# Mutational analysis of a minibinder against methylated-DNA--[protein]-cysteine S-methyltransferase

The target is a bacterial methylated-DNA--[protein]-cysteine S-methyltransferase.

Target sequence: MSAPLYTQDYQSPLGSMLLAATDTHLVGLWFYRQRYFASKVDLKQCIVASNDVLKKTQTWLDAYFAGHEIARPPLALQGSPFGVQVWQMLTTVPYGSTITYKALAICLGLKPSCARAVGNAVGHNPLAVIVPCHRVVGASGLGGYAGGLDRKRALLRHEGAVLRPGVFL

Starting binder sequence: NEESDEEDKKALKLIIKLFRKVVKLKMKNKSVEYSKEDFKVLLKKLKEFLKEFKGNKDLVNVIKFLMKPFEKEKKELD

The two are predicted to dock like this:
């Protein structure tokens, strides 16, 4: 028997989000209508109710959008072993900083030519914002974002990220 | 020289491997302890690598990324 998942909506400045958590860990955080929304979660079996993890997540999101760093709730990264490794590494990219897909591949112990595979895993991030896939960019452009490039730009500008000229144009 | 470049690339790969291990431990909510001397040595070595590998944009991006946590700690150690 798997533990139940609890869900709550969150109204962010960049649109509504869905939060999903067990009693102990956050397992999902998505912008509504994003690519891969609630993948690998059966929403029909979720309980629409708050819990301590969801409250901590809402507090974290409030702080994030107010420009403050606070401790994250515990995260459970669910996916392939490769995906989990990528998402774990993303948590180390600081607020206001970026990393390229090639540099991320090298940090994972992979060849720079693996940047495409790394980018695919980055795009399947189950925890938008709190696992900061928006901080991964290409050498000459923004790259992709499951929540849409307008949201990616807004998140990076919110954080004061320094990007090469032309990336925001 | 090529032999020195290959030894330094191996050393950088070891630093990256250690960094990945620290990331895994922190995701399990476990403490990671360090000494002030260790951080200063690692930051100095990364700065040396930055000069040595300045022609390799991918490695420069990696080295700069690895240095960010140590630059914060260096500020506190000085």
């Amino acid at each position: 028997m798997s533990a139940p998942l609890y869900t709550q909506d969150y109204q962010s400045p960049l649109g509504s989000m869905l939060l999903a958590a067990t009693d102990t860990h956050l397992v999902g955080l998505w912008f509504y209508r994003q690519r891969y929304f609630a993948s690998k979660v059966d929403l029909k079996q979720c309980i629409v109710a708050s819990n301590d993890v969801l409250k901590k997540t809402q507090t974290w999101l409030d702080a994030y959008f107010a420009g403050h760093e606070i401790a994250r709730p515990p995260l459970a990264l669910q996916g392939s072993p490769f995906g989990v490794q990528v998402w774990q590494m993303l948590t180390t990219v600081p607020y206001g900083s970026t990393i390229t897909y090639k540099a991320l591949a090298i940090c994972l112990g992979l060849k720079p030519s693996c940047a495409r595979a790394v980018g695919n895993a980055v795009g399947h991030n189950p925890l938008a914002v709190i696992v900061p896939c928006h901080r991964v960019v290409g050498a000459s452009g923004l790259g992709g974002y499951a929540g849409g490039l307008d949201r990616k730009r807004a998140l990076l500008r919110h954080e004061g990220a320094v990007l090469r000229p032309g990336v925001f144009l | 020289n090529e032999e020195s470049d290959e030894e330094d690339k191996k050393a950088l790969k070891l630093i990256i491997k250690l960094f990945r291990k620290v990331v895994k431990l922190k995701m399990k909510n476990k403490s990671v302890e360090y000494s002030k001397e260790d951080f200063k040595v690692l930051l100095k070595k990364l700065k040396e690598f930055l000069k040595e590998f300045k022609g390799n944009k991918d490695l420069v991006n990696v080295i700069k990324f690895l240095m960010k946590p140590f630059e914060k700690e260096k500020k506190e150690l000085d």

All structures and binding outcomes described here are computed predictions, not measurements.

## Step 1: D58T

Variant D58T is predicted to behave as a severely compromised binder. In the starting design, D58 in the binder's helix 3 rests against target K102, whereas the variant cannot be placed reliably on the target. Threonine removes a negative charge beside that lysine and adds a β-branch, which helices tolerate poorly; either could contribute. The starting design remains the current lead.

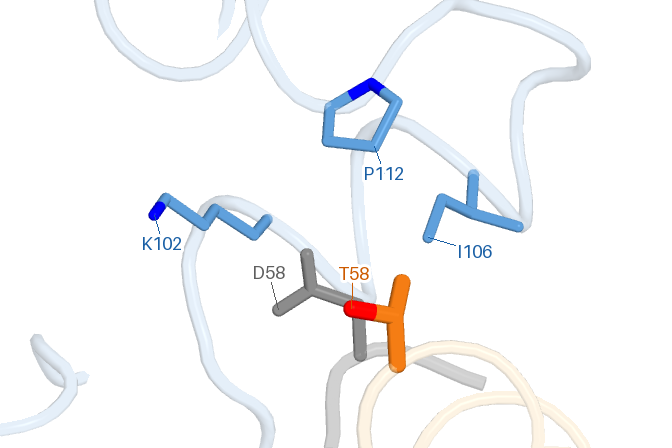
D58T laid onto the earlier design's pose near target K102, I106 and P112, with the old side chain in gray, the new one in orange and target residues in blue. The close-ups each come from a single predicted structure, whose polar contacts are dashed; the discussion ignores those that don't recur across predictions.

## Step 2: R20W

Swapping in R20W is expected to leave the design a weaker binder of the target. R20, in binder helix 1, lies along target M89, C107 and L108. With tryptophan there, no dependable binding mode emerges. Although these neighbors are largely nonpolar, a rigid indole may be unable to follow the surface as the flexible arginine does. R20 is retained.

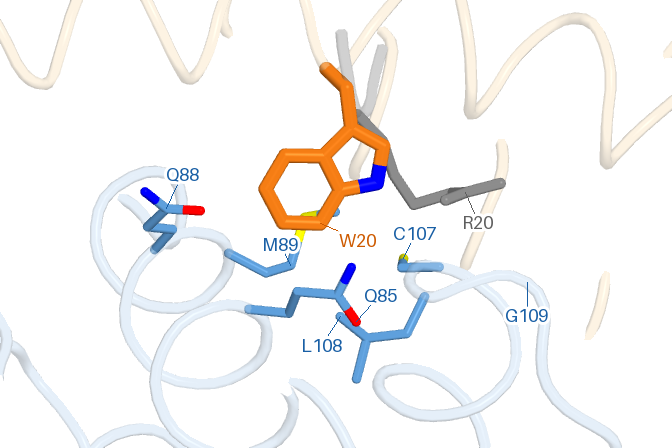
R20W with target Q85, Q88, M89, C107, L108 and G109.

## Step 3: F19V+M27S+V62I

Relative to the current lead, F19V+M27S+V62I makes the design a far poorer predicted binder. In the lead, binder F19 contacts target M89 and T92, binder M27 contacts target L77, Q88 and T91, and binder V62 contacts target A103, I106 and C107. The variant has no well-defined docked position. It shrinks both helix 1 side chains and enlarges the one on helix 3, so the loss cannot be assigned to one mutation. None is kept.

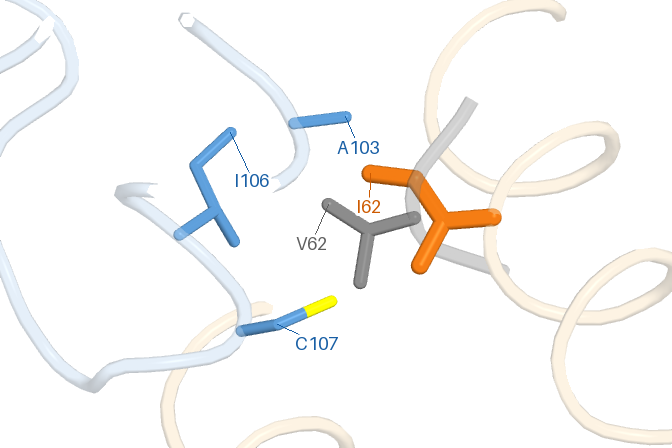
V62I with target A103, I106 and C107.

## Step 4: M27F

M27F, within the binding region of helix 1, favors binding to the target in the model. Phenylalanine keeps the methionine's contacts with target L77, Q88 and T91 and also reaches target L75. Elsewhere, binder N61 comes into contact with target A103. The broad aromatic ring probably covers this leucine-bearing patch more fully than the slender methionine. M27F is carried forward as the current lead.

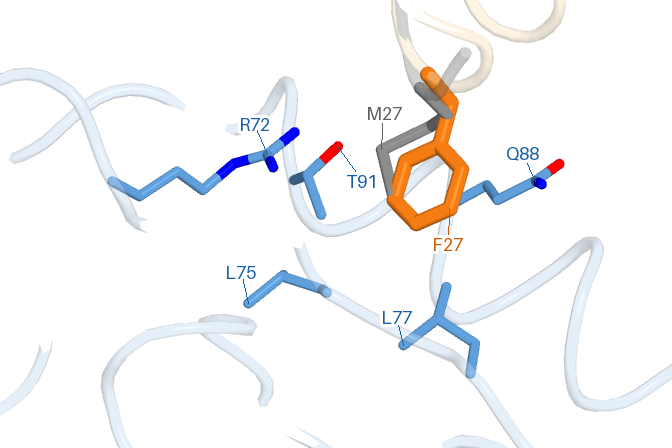
M27F with target R72, L75, L77, Q88 and T91.

## Step 5: F19L+K24N+F27T

Following F19L+K24N+F27T, the modelled complex with the target is much less stable. In the lead, binder F19 meets target M89 and T92, binder K24 only grazes target Q88, and binder F27 covers target L75, L77, Q88 and T91. No reliable arrangement is found for the variant. Removing both aromatic rings plausibly strips helix 1 of much of its nonpolar contact, though the individual effects are not separated. The lead is unchanged.

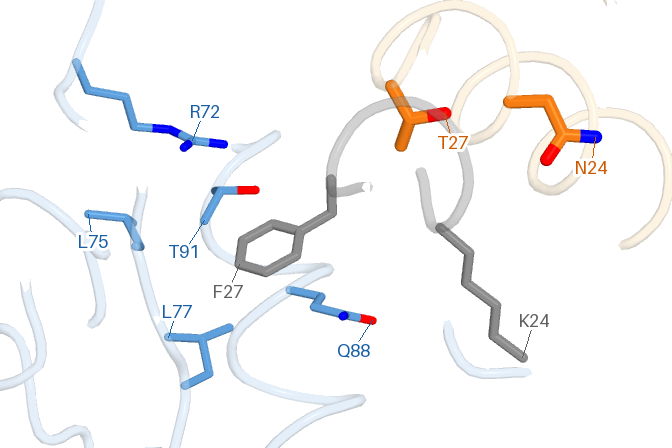
F27T and K24N laid onto the earlier design's pose, with target R72, L75, L77, Q88 and T91.

## Step 6: F27H

For F27H, the model expects binding to fall sharply. The fit of binder F27 against target L75, L77, Q88 and T91 gives way to an uncertain placement of the whole binder. Histidine is aromatic but smaller and more polar, and its ring nitrogens are costly to bury against leucines. Since methionine is also accommodated here, hydrophobic bulk appears to matter more than a ring as such. F27 stays.

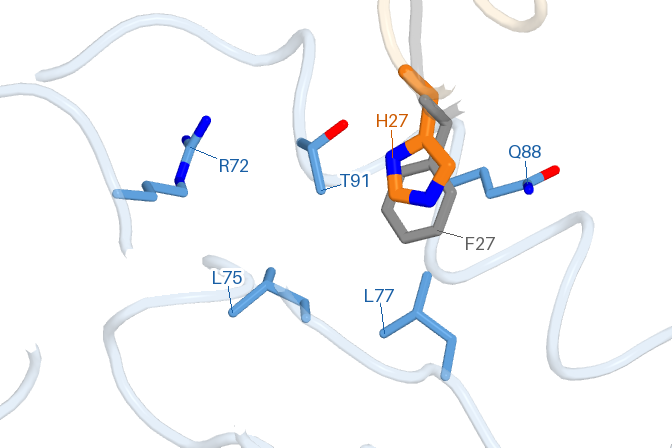
F27H with target R72, L75, L77, Q88 and T91.

## Step 7: V62A

Variant V62A is predicted to behave as an improved binder. Alanine, in binder helix 3, keeps the valine's contacts with target A103 and I106 but no longer reaches target C107, which binder L66 now meets. On helix 1, F19 loses target T92 and R20 loses target M89. A smaller side chain may let helix 3 settle more comfortably against the target helix, and alanine also favors helical structure more than valine does. V62A joins the current lead.

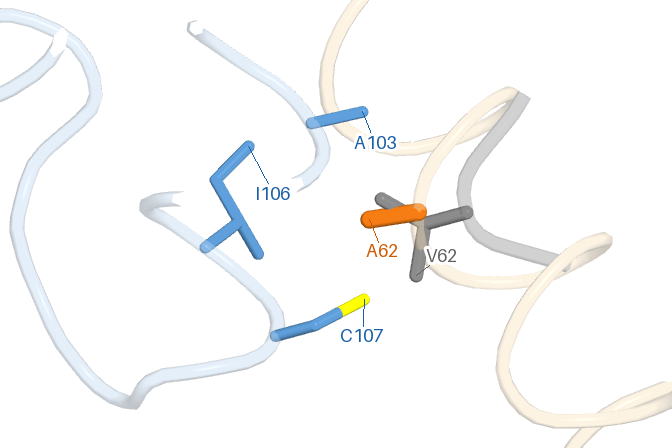
V62A with target A103, I106 and C107.

## Step 8: I16L+V23A+K26D

Swapping in I16L+V23A+K26D is expected to leave the design a much weaker binder. All three positions lie on binder helix 1. In the lead, I16 sits against target I106 and C107, V23 sits against target Q88, M89 and T92, and K26 has no persistent partner on the target. The variant cannot be docked with any certainty. Trimming V23 could leave a gap, but the altered shape at position 16 or the charge reversal at 26 may also matter. The set is discarded.

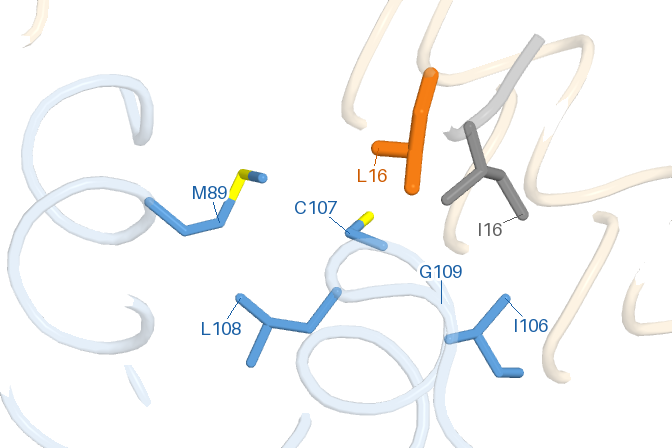
I16L with target M89, I106, C107, L108 and G109.

## Step 9: D58Q

Relative to the current lead, D58Q makes the design a far poorer binder in the prediction. Binder D58 lies against target K102, and with glutamine the binder's position becomes uncertain. Glutamine suits helices and has no β-branch, so branching alone is unlikely to explain the behavior of this site. Both it and threonine lack the short, negatively charged side chain that seems to suit the lysine. D58 is retained.

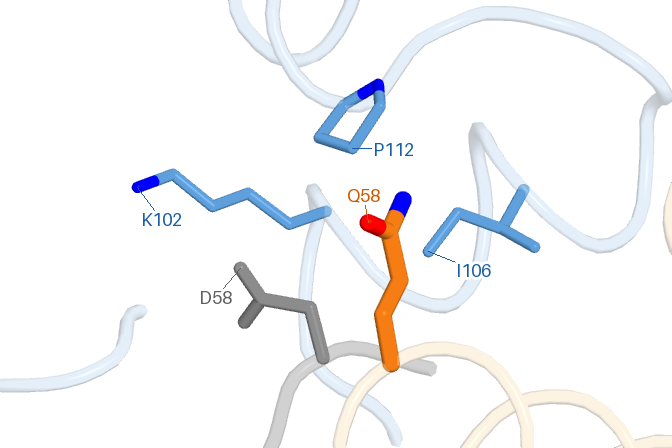
D58Q laid onto the earlier design's pose, with target K102, I106 and P112.

## Step 10: F19I+K57S+F65L

F19I+K57S+F65L, in and around the binding region, strongly disfavors predicted binding to the target. In the lead, binder F19 touches target M89, binder K57 brushes target R164, and binder F65 sits among target T92, V93, I99 and C107. The variant yields no trustworthy complex. Both phenylalanine replacements remain hydrophobic, which hints that size and shape also count, although no single mutation is isolated. The lead stands.

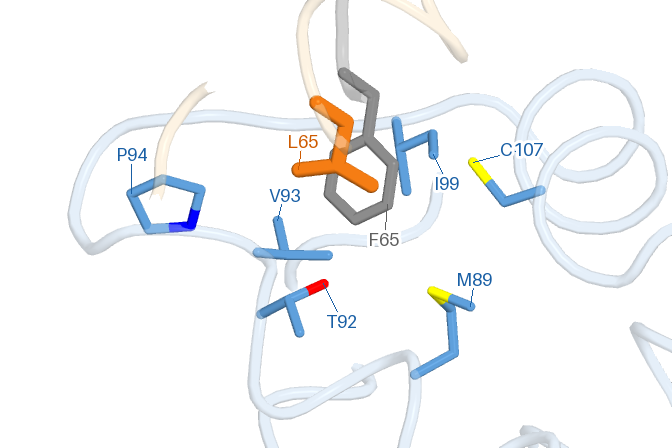
F65L with target M89, T92, V93, P94, I99 and C107.

## Step 11: F65S

Following F65S, the complex with the target is predicted to be far less stable. Binder F65 occupies a mostly nonpolar site formed by target T92 and C107, on helices, and V93 and I99, on the loop between them. With serine, the model finds no convincing way to seat the binder. A small hydroxyl side chain would leave this site largely empty, suggesting that the phenyl ring acts as an anchor. F65 is kept.

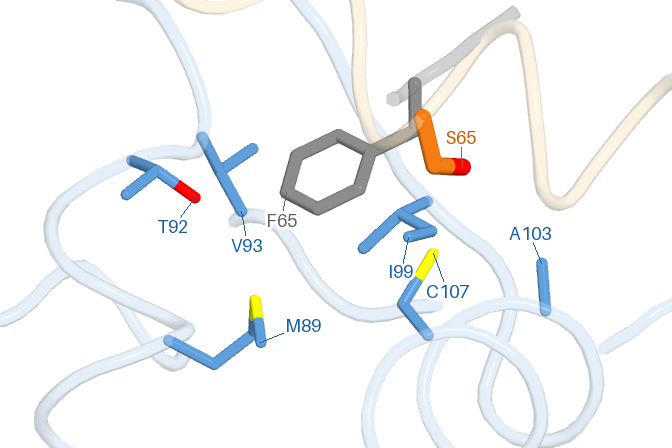
F65S laid onto the earlier design's pose, with target M89, T92, V93, I99, A103 and C107.

## Step 12: K57E+D58E+L59Q

For K57E+D58E+L59Q, the model expects binding to fall steeply. In the lead's helix 3, D58 contacts target K102, while K57 and L59 only skim target R164 and I106, respectively. The variant's binding mode is unresolved. Added negative charge near a lysine and an arginine is therefore not sufficient in this combination. Glutamate may be too long at position 58, or the polar replacement for L59 may disturb the binder's fold. None of these mutations is carried forward.

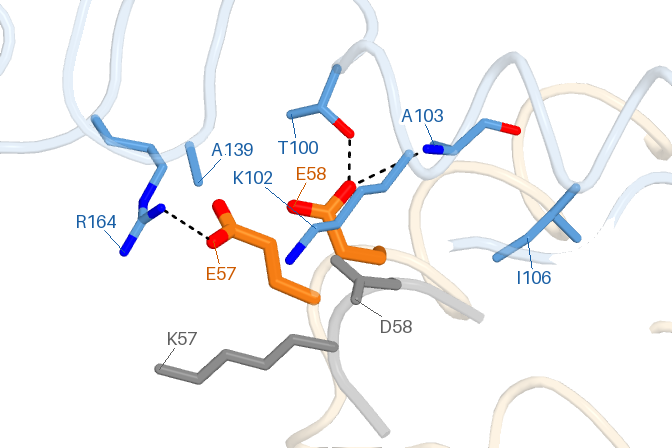
D58E and K57E with target T100, K102, A103, I106, A139 and R164.

## Step 13: N61E

Variant N61E behaves in the model as an improved binder. In the lead, N61 on binder helix 3 hydrogen-bonds to the backbone of target T100 and touches target A103. Glutamate preserves both interactions, lies against T100 and adds a hydrogen bond to its side chain. It also forms a salt bridge with target R164. Its extra reach and negative charge appear well matched to these loop residues. N61E becomes part of the current lead.

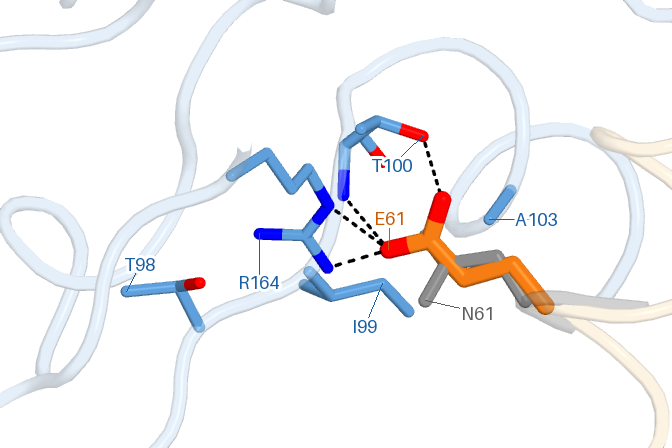
N61E with target T98, I99, T100, A103 and R164.

## Step 14: E61P

Swapping in E61P is expected to leave the design a weaker binder of the target. The hydrogen bonds to target T100 and the salt bridge to target R164 disappear, and proline makes only glancing contact with target A103 and R164. Binder D58 also shifts from target K102 to P112. Proline has no polar side-chain group to replace the carboxylate and may distort helix 3. E61 stays.

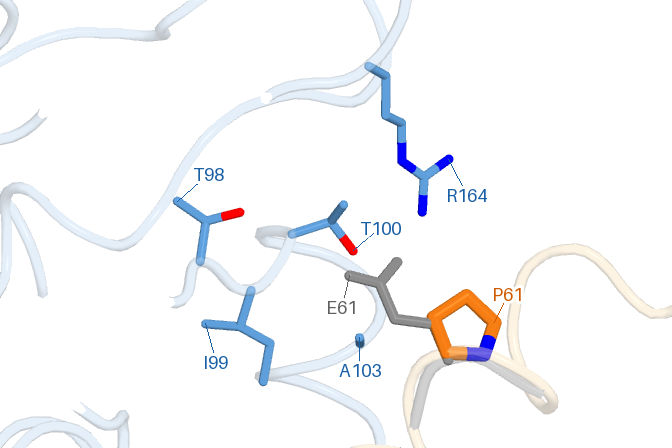
E61P with target T98, I99, T100, A103 and R164.

## Step 15: F19L

Relative to the current lead, F19L makes the design a much poorer predicted binder. Binder F19 rests on target M89, whereas leucine makes no lasting contact with the target, and binder F65 picks up M89 instead. Leucine probably lacks the reach and flat face that let phenylalanine engage the methionine. Loss of this ring may also have contributed in steps 3, 5 and 10, where it was replaced alongside other mutations. F19 is retained.

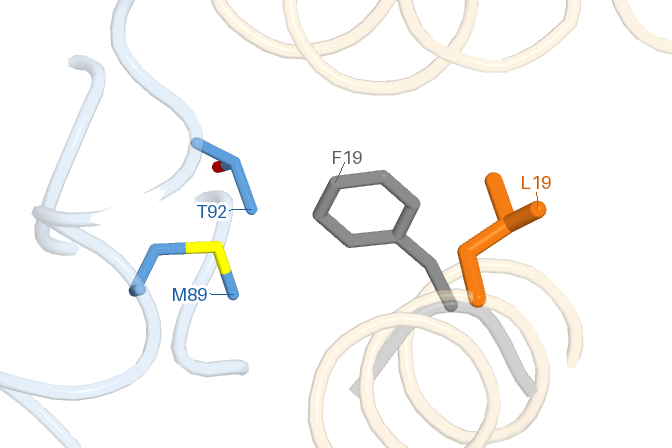
F19L with target M89 and T92.

## Step 16: K28L+L59I+P69V

K28L+L59I+P69V, at the margins of the binding region, favors binding to the target in the model. Binder position 28 stays clear of the target with either residue, and binder I59 grazes target I106 just as leucine does. Binder V69 gains a contact with target T92 that proline lacks. That contact, together with removal of a proline from helix 3, offers a plausible explanation, but the mutations are not tested separately. All three enter the current lead.

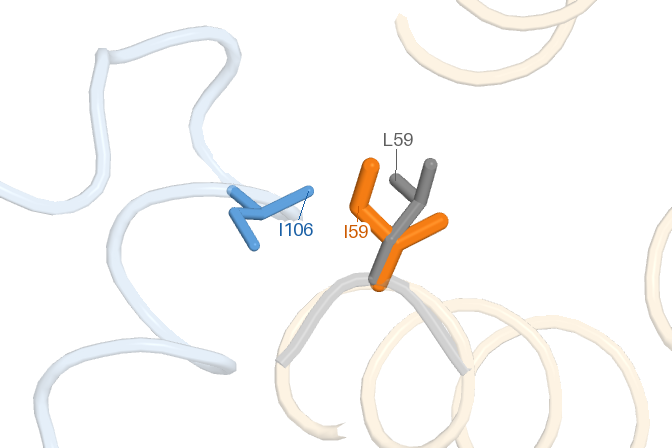
L59I with target I106.

## Step 17: E61I+A62R+L66F

Following E61I+A62R+L66F, the computed complex with the target is much less stable. In the lead, binder E61 bonds with target T100 and R164, binder A62 fits against target A103 and I106, and binder L66 meets target C107. The variant has no credible docked arrangement. Isoleucine cannot supply the glutamate's polar bonds, and arginine and phenylalanine may crowd a closely fitting helix face. Their separate contributions are unknown, and the lead is unchanged.

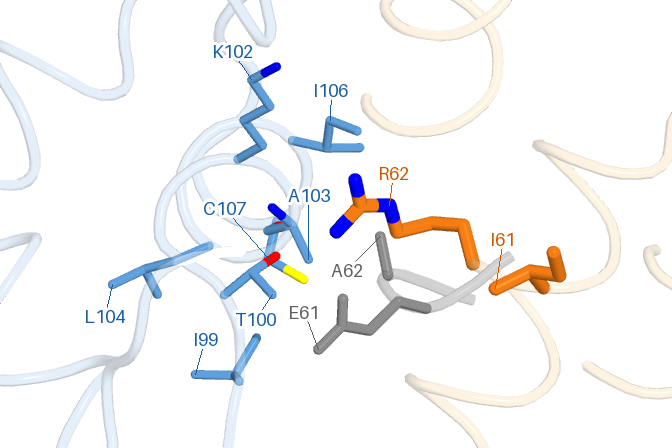
E61I and A62R laid onto the earlier design's pose, with target I99, T100, K102, A103, L104, I106 and C107.

## Step 18: M67I

For M67I, the model expects binding to hold at about the same level. Neither methionine nor isoleucine at this position of binder helix 3 is in sustained contact with the target. Exchanging one nonpolar side chain for another away from the contact surface would be expected to matter little. The current lead keeps M67.

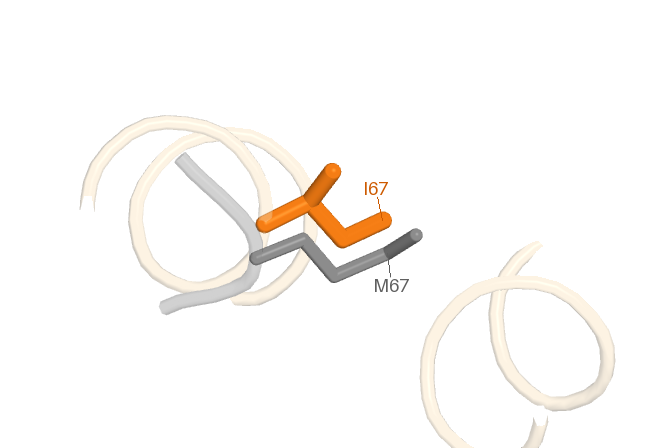
M67I, with no target residue close enough to be drawn.

## Final design

The best design is the lead from step 16, carrying M27F+K28L+L59I+N61E+V62A+P69V. It is predicted to bind far better than the starting design, and its interface is modelled with confidence.

Final binder sequence: NEESDEEDKKALKLIIKLFRKVVKLKFLNKSVEYSKEDFKVLLKKLKEFLKEFKGNKDIVEAIKFLMKVFEKEKKELD

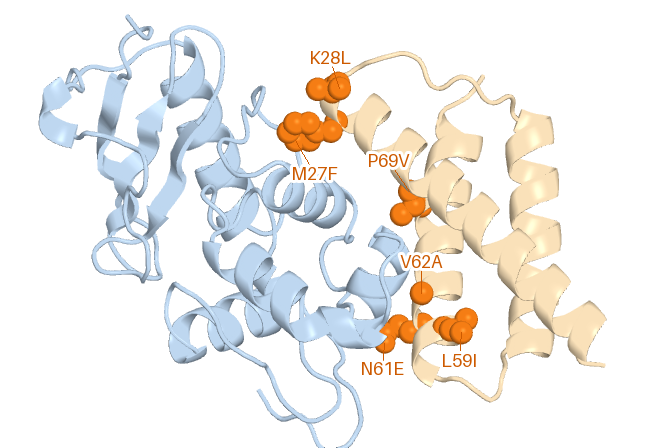
The whole final complex, with the target in pale blue, the binder in pale orange and side chains that differ from the start as orange spheres.

## What the predictions favor

The predictions favor a binder that presents helices 1 and 3 to the target, anchored by phenylalanines. Binder F19 rests on target M89, binder F27 covers target R72, L75, L77, Q88 and T91, and binder F65 fills the site formed by target T92, V93, I99 and C107. Binder I16, V23, L66 and V69 supply surrounding nonpolar contacts, although none is tested alone. Binder position 62, facing target A103 and I106, is better served by alanine than by valine.

Among the polar positions, the model prefers aspartate at binder position 58, beside target K102, and glutamate at 61, where it bonds with target T100 and R164. Binder R20 lies along target C107 and L108 and hydrogen-bonds to the L108 backbone. Binder K68, which is never varied, touches target P94 and hydrogen-bonds to target S97.

The changes to avoid, according to these predictions, are smaller or more polar replacements for the phenylalanines, neutral replacements for D58, proline at position 61 and tryptophan at position 20. Added bulk at position 62 also looks unfavorable, though residues larger than valine appear there only alongside other mutations.